# Redesigning a minibinder for a YdhG-like protein

The target is a bacterial YdhG-like domain-containing protein.

Target sequence: MTSSPLPDIVVPAYDKYPAAIREKLLNLREMILDTAASIPAVGPIEEALKWGQPSFLTAKSKSGTTIRIDQVRENQGQYALYVHCQTNLLDQFRELYPTEFTYSGNRAILFNEKDNLATHALQHCISLALTYHLKKKQL

Starting minibinder: SRRVERAWNRLMSLAEIAETEAPGNPEFPRRVAEAARIYRAGGREAERLLRERYRELRRLLRRYRRRRAAQ

Backbone model:
């Protein structure tokens, strides 16, 4: 299967993850990139490391807020998708998908490596993050 | 533990705010890196140490905000 090549700058973070977690985080990466590609207003995604975490920025379009992904490091088989804590995105996610995900605070969706993803729900949440500033400007 | 995770997430929320307000300021990433080592190591003192790092980061951000307002 084809996947988008990892930029050299993010490779070290993915190399440090346990193999099973690395596979799950790479899957999240592909979902984020695919979702962005499906929305013309988002434009190209810039990938970077922020605090050692793979991060996805709408740097050219500025359409959205930064998405980060990472292992939950207490070696519990958990990983996470993070959005900026000052957004209302998690409130929106909880309202839309009250039973599909485990949420933490105002910034995190938590996943267990053993669980199947609610793929369509997650893609929708990703799209809301990637277009966050487009919707907010219209309000 | 849940307490350690909460302390870590509070610190990371503040780190996100600091990155937005003070991009490129090296003091914030350095403090977050120290906190990341504490989080990764875990242990009985991890929650306390992360709360200390949170307070230090908060003080740094408040100082940055005051200096910026004075310019």
């Amino acid at each position: 299967m084809t996947s988008s090549p990892l930029p050299d700058i993010v490779v070290p973070a993915y190399d440090k993850y346990p193999a099973a977690i690395r596979e799950k985080l790479l899957n999240l990466r592909e979902m984020i990139l695919d979702t962005a590609a499906s929305i013309p207003a988002v434009g190209p995604i810039e990938e970077a490391l922020k605090w050692g975490q793979p991060s996805f920025l709408t740097a050219k379009s500025k359409s959205g807020t930064t998405i980060r992904i990472d292992q939950v490091r207490e070696n519990q088989g958990q990983y996470a998708l993070y959005v900026h804590c000052q957004t209302n995105l998690l409130d929106q996610f909880r309202e839309l998908y009250p039973t599909e995900f485990t949420y933490s605070g105002n910034r995190a969706i938590l996943f267990n490596e053993k669980d199947n993803l609610a793929t369509h729900a997650l893609q929708h949440c990703i799209s809301l993050a990637l277009t966050y500033h487009l919707k907010k400007k219209q309000l | 533990s849940r307490r350690v995770e909460r302390a870590w997430n509070r610190l990371m929320s503040l780190a996100e705010i600091a990155e937005t307000e003070a991009p490129g300021n090296p003091e914030f990433p350095r403090r977050v890196a120290e906190a990341a080592r504490i989080y990764r190591a875990g242990g009985r003192e991890a929650e306390r140490l992360l709360r200390e790092r949170y307070r230090e980061l908060r003080r740094l951000l408040r100082r940055y905000r005051r200096r910026r307002a004075a310019q």

All structures here were predicted, and each mutation's effect was judged from the modelled interface rather than measured.

## V4A/A15L/E19D

With V4A/A15L/E19D, computed binding went down, and the binder could no longer be placed reliably. In the starting design, our first template, V4 had only grazed target E74. A15 and E19 had rested against target W51, with E19 also forming salt bridges to target K50 and R68. Leucine may have crowded the tryptophan, or the shorter aspartate may have fallen short of its partners.

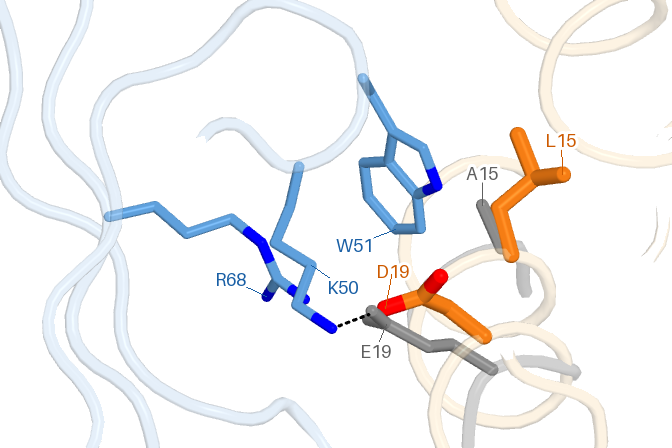
E19D and A15L near target K50, W51 and R68, with old side chains in gray, new ones in orange and target residues in blue. Each close-up shows one of several predicted models, with close polar atoms joined by dashes; some don't hold up in repeat predictions, and the text doesn't count them.

## M12V/S13D/A15T

Computed binding fell sharply for M12V/S13D/A15T, leaving no trustworthy pose. On the binder's first helix, M12 and A15 had packed against target W51, and S13 against target C85. Valine and threonine both branch close to the backbone, which suits a helix poorly and might have spoiled the fit.

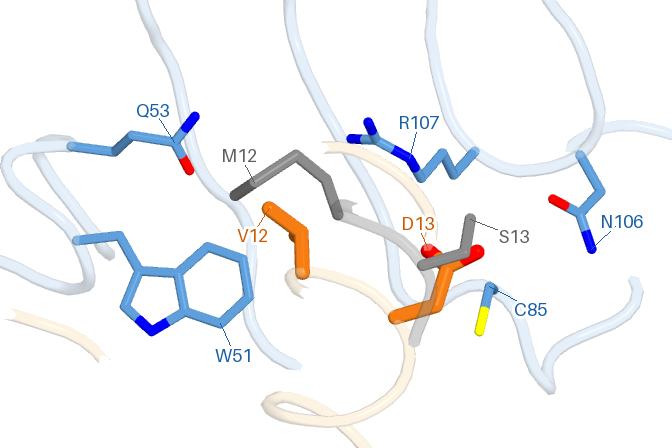
S13D and M12V beside target W51, C85 and R107.

## E5K/E16D/T20M

E5K/E16D/T20M drove computed binding far down, and the pose became uncertain. Binder E16 had been well connected, packing on target W51 and H84, hydrogen bonding with H84 and the C85 backbone, and pairing with R68 and R107. Shortening it could have strained that network. However, the design also replaced E5, which lay against target V72, and T20, which hydrogen bonded to target H84.

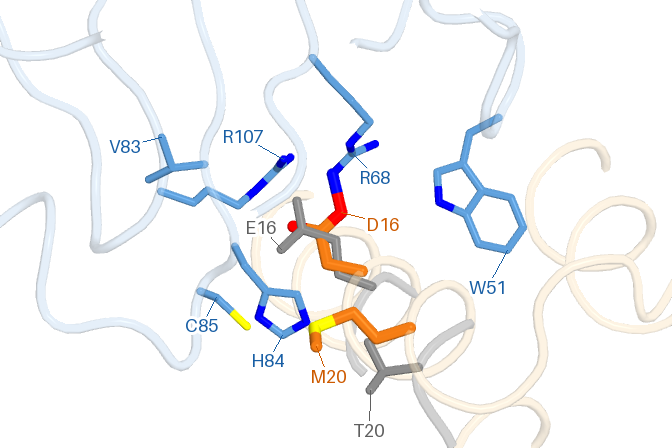
E16D and T20M with target R68, H84, C85 and R107.

## G24D/V32A

Computed binding rose substantially with G24D/V32A, which became the template. Binder position 24, in a loop, made no consistent contact before or after. On the second helix, A32 packed on target W51 as valine had, and A36 now joined it. Binder R2 met target E74, while S1 and N9 lost hydrogen bonds. The smaller alanine may have let the helix settle around the tryptophan, though G24D could also have contributed.

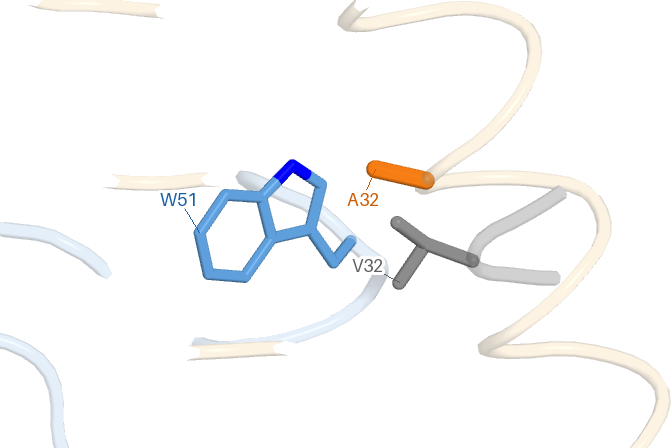
V32A next to target W51.

## E5D/E16L/A33V

E5D/E16L/A33V brought a large drop in computed binding and no dependable pose. Binder E5 had touched target V72 and the like-charged E74, and A33 had brushed target W51. The likeliest problem was leucine at 16, which cannot reproduce glutamate's salt bridge to target R107 or its side-chain hydrogen bond to the C85 backbone.

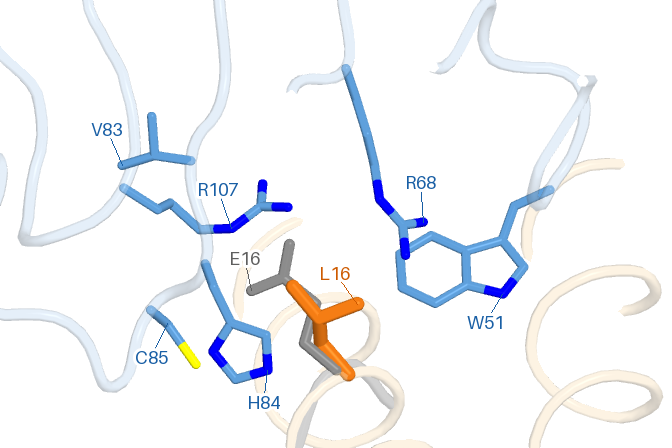
E16L, overlaid on the template's pose, near target H84, C85 and R107.

## M12Q/T20V

For M12Q/T20V, computed binding went up, and both mutations were carried forward. Binder M12 had packed on target W51 and R107. Glutamine kept the R107 contact and hydrogen bonded to it and to target Q53, plausibly a better match for these polar neighbours. Binder W8 now packed on W51, and V20 traded threonine's hydrogen bond to target H84 for packing. Either mutation could account for the gain.

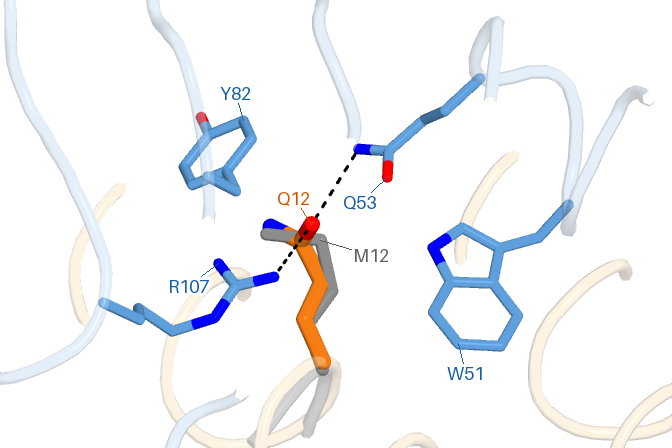
M12Q among target W51, Q53 and R107.

## E5N/N9A/I17S

Computed binding dropped steeply with E5N/N9A/I17S. Binder N5 lost glutamate's hold on target V72 and E74, and A9 could not keep the hydrogen bond to target R107. S17 hydrogen bonded to target Q86 but gave up isoleucine's packing on C85 and Q86. Binder V20 and R40 shed contacts too, suggesting that the shorter side chains loosened the interface broadly.

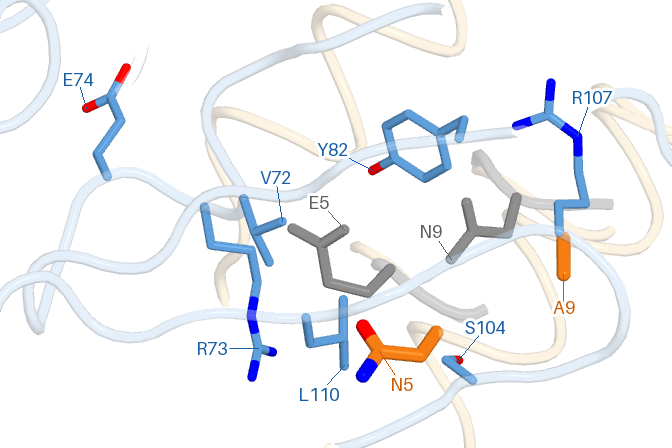
E5N and N9A near target V72, E74 and R107.

## E5Q/N9D/F28P

E5Q/N9D/F28P raised computed binding and became the new template. Binder Q5 still packed on target V72 and E74, without a negative charge beside E74, although it lost a hydrogen bond to that residue's backbone. D9 only skimmed target Y82 and R107, and position 28 stayed clear of the target. Binder E19 and A33 gained packing on target W51. Relieved charge repulsion is plausible, but the contacts do not single out a cause.

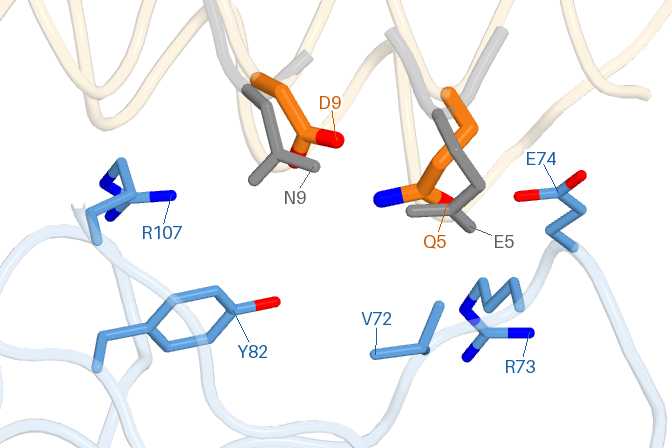
E5Q and N9D with target V72, E74, Y82 and R107.

## I17M/R40G

With I17M/R40G, computed binding went down a long way. Binder R40 had hydrogen bonded to the backbone of target W51 and lain against G52 and R73, whereas glycine kept only a faint touch on R73. M17 retained target Q86 but lost C85. Binder W8, E19 and V20 also lost packing, so these positions may help seat their neighbours.

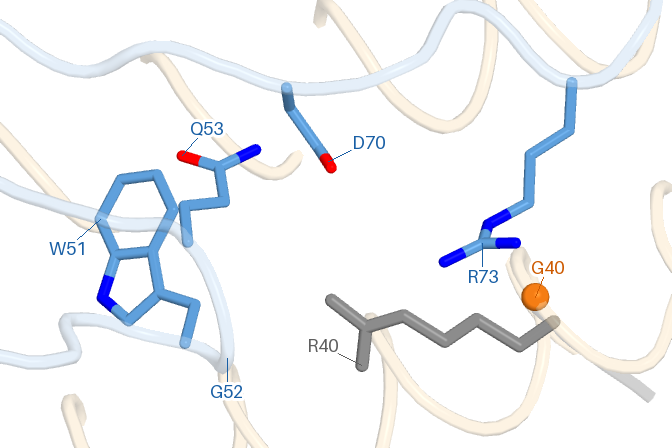
R40G beside target W51, G52 and R73.

## A36W/Y39A

A36W/Y39A sent computed binding sharply down, with no convincing placement of the binder. A36 had sat against target W51, probably with too little room for a tryptophan of its own. Alanine at 39 removed the tyrosine that packed on target R73 and hydrogen bonded to its backbone.

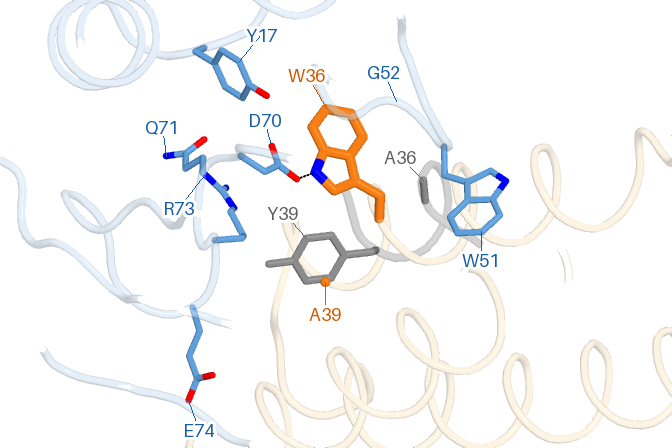
A36W and Y39A near target W51 and R73.

## R2L/Y39F

Computed binding was much lower for R2L/Y39F. Binder F39 lacked only tyrosine's hydroxyl, yet lost both the hydrogen bond and the packing with target R73, scarcely reaching V72. The hydroxyl may therefore hold the ring in place. Binder L2 also lost arginine's contact with target E74, so the cost cannot be assigned to Y39F alone.

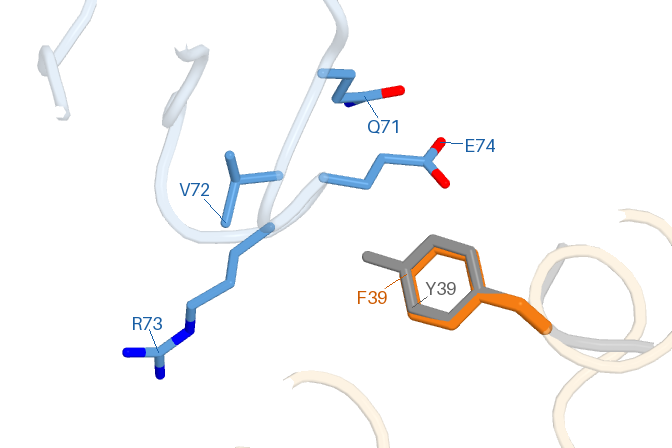
Y39F alongside target V72, R73 and E74.

## Q12D/A15G/A33G

Q12D/A15G/A33G cut computed binding heavily, and the model found no reliable pose. The glycines removed methyl groups that had packed on target W51 and probably made both binder helices less stable. Aspartate at 12 may have been too short for glutamine's hydrogen bonds to target Q53 and R107.

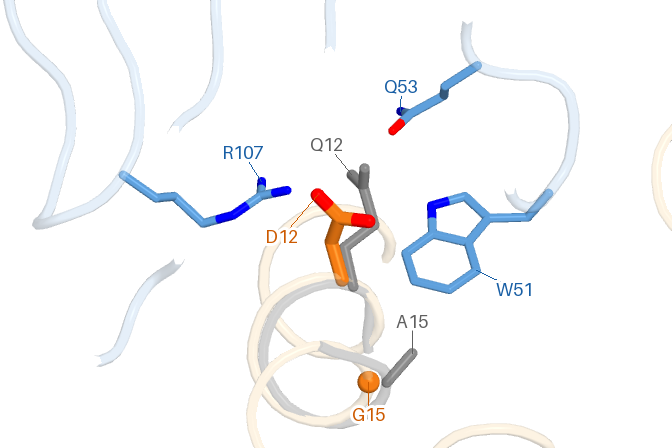
Q12D and A15G, overlaid on the template's pose, with target W51, Q53 and R107.

## I17Y/R40F

A large fall in computed binding followed I17Y/R40F, and the pose was again uncertain. Binder F40 had no side-chain donor to replace arginine's hydrogen bond to the target W51 backbone. Tyrosine at 17 may have been the wrong shape for the spot isoleucine filled against target C85 and Q86.

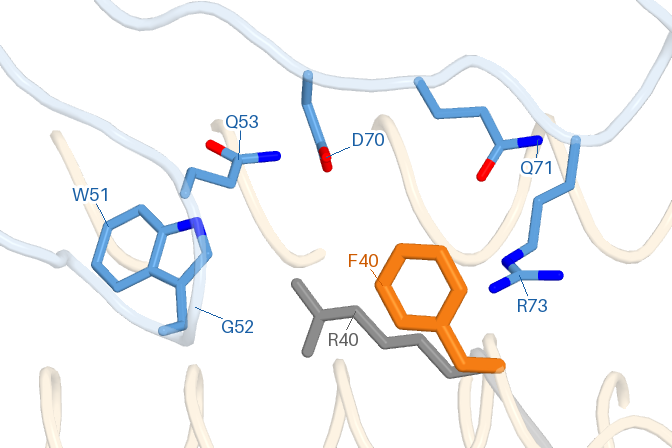
R40F, overlaid on the template's pose, near target W51, G52 and R73.

## S13D/A15S

Computed binding declined steeply with S13D/A15S. The local contacts do not explain this well: binder D13 still packed on target C85 and added a salt bridge to R107, while S15 still touched target W51. Binder E19 and A33 did lose their packing on W51, hinting at a shifted fit that the new salt bridge could not offset.

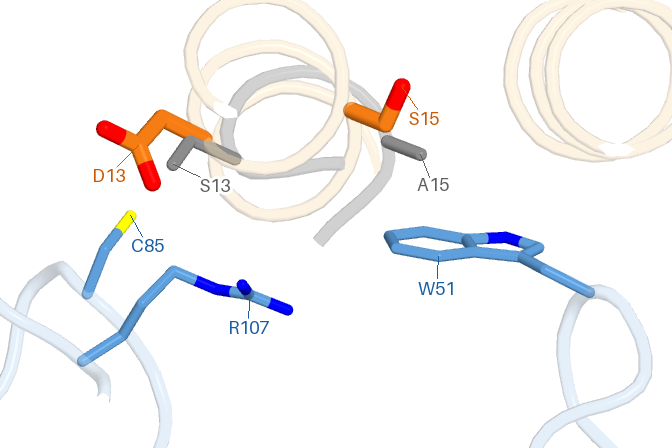
S13D and A15S beside target W51, C85 and R107.

## Q12R/Y39G

Q12R/Y39G lowered computed binding greatly and left the binder's position unresolved. Arginine at 12 would put a positive charge beside target R107, where glutamine had hydrogen bonded. Glycine at 39 removed the side chain that had held target R73.

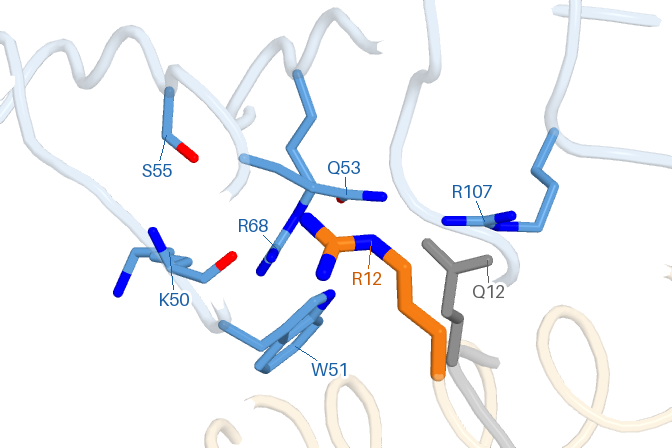
Q12R, overlaid on the template's pose, near target Q53, R68 and R107.

## E16D/E19L

For E16D/E19L, computed binding went far down, without a credible pose. Binder L19 could not form glutamate's salt bridges to target K50 and R68, while D16 had less reach toward target W51 and C85. Together they probably weakened the acidic surface facing the target's basic residues.

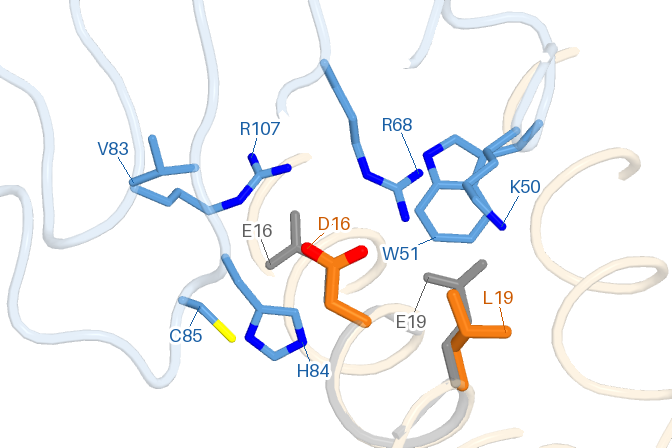
E16D and E19L, overlaid on the template's pose, with target K50, R68, H84 and R107.

## Q12L/A33E/E52R

Computed binding suffered a large loss with Q12L/A33E/E52R. Binder L12 packed on target W51 and R107 but gave up the hydrogen bonds to Q53 and R107. E33 kept its W51 contact and added a hydrogen bond to that residue's backbone. Binder position 52, on the third helix, stayed away from the target. The lost glutamine bonds may have mattered, but the contacts do not explain so large a drop.

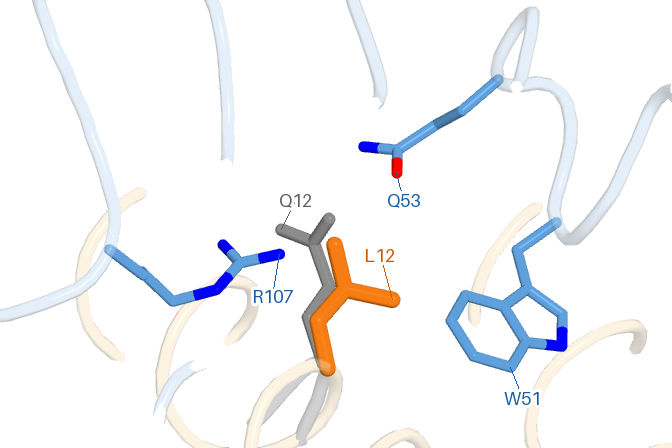
Q12L among target W51, Q53 and R107.

## E16S/Y39N

E16S/Y39N pushed computed binding well down, and no pose was convincing. Serine at binder position 16 lacked the length and charge to pair with target R107. Asparagine at 39 could still hydrogen bond in principle, but had neither tyrosine's reach nor its ring to lay against target R73.

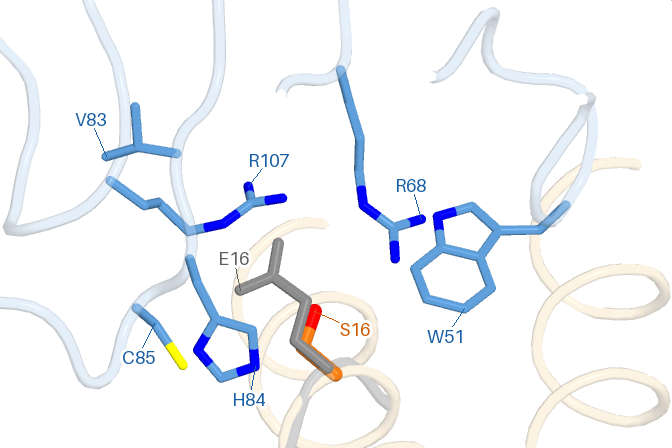
E16S, overlaid on the template's pose, near target H84, C85 and R107.

## R2K/E16D

With R2K/E16D, computed binding dropped sharply. Binder K2 packed on target E74 as arginine had. D16 formed salt bridges to target R68 and R107 and stayed on H84, but lost the W51 packing and the hydrogen bond to the C85 backbone. Binder E19 and A33 also slipped off W51. Charge alone seemed insufficient at 16, although R2K may have played a part.

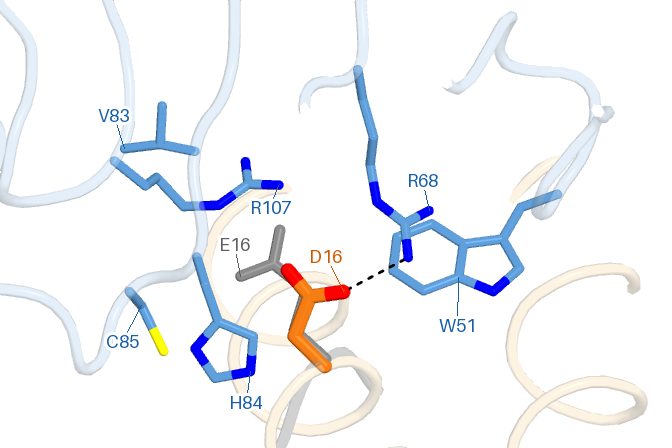
E16D with target W51, R68, H84, C85 and R107.

## The final design

The best design combined G24D/V32A, M12Q/T20V and E5Q/N9D/F28P. Its computed binding was far above that of the starting design, and its interface was predicted with confidence.

Final sequence: SRRVQRAWDRLQSLAEIAEVEAPDNPEPPRRAAEAARIYRAGGREAERLLRERYRELRRLLRRYRRRRAAQ

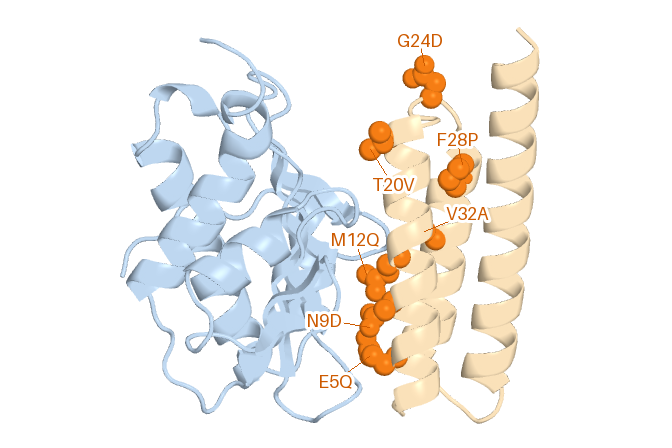
The final complex, with the target in pale blue, the binder in pale orange and side chains that differ from the start as orange spheres.

## What this target wants

The predictions favor a binder that surrounds target W51, using W8 and small alanines at 15, 32, 33 and 36. Designs with larger residues or glycine at 15, 33 or 36 all had lower computed binding. Mutations always came in groups, so these preferences remain inferences.

On the binder's first helix, the models favor full-length glutamates at 16 and 19, with E16 reaching target H84, C85 and R107, and E19 pairing with K50 and R68. They also favor glutamine at 12 for target Q53 and R107, and neutral glutamine at 5 beside target E74. Binder S13, I17 and V20 cover the target's H84–Q86 loop. On the second helix, Y39 and R40 combine packing with hydrogen bonds to the target backbone at R73 and W51, respectively.

The predictions argue against shortening or neutralizing those glutamates, replacing I17, Y39 or R40, or trading the fit around target W51 for an extra salt bridge.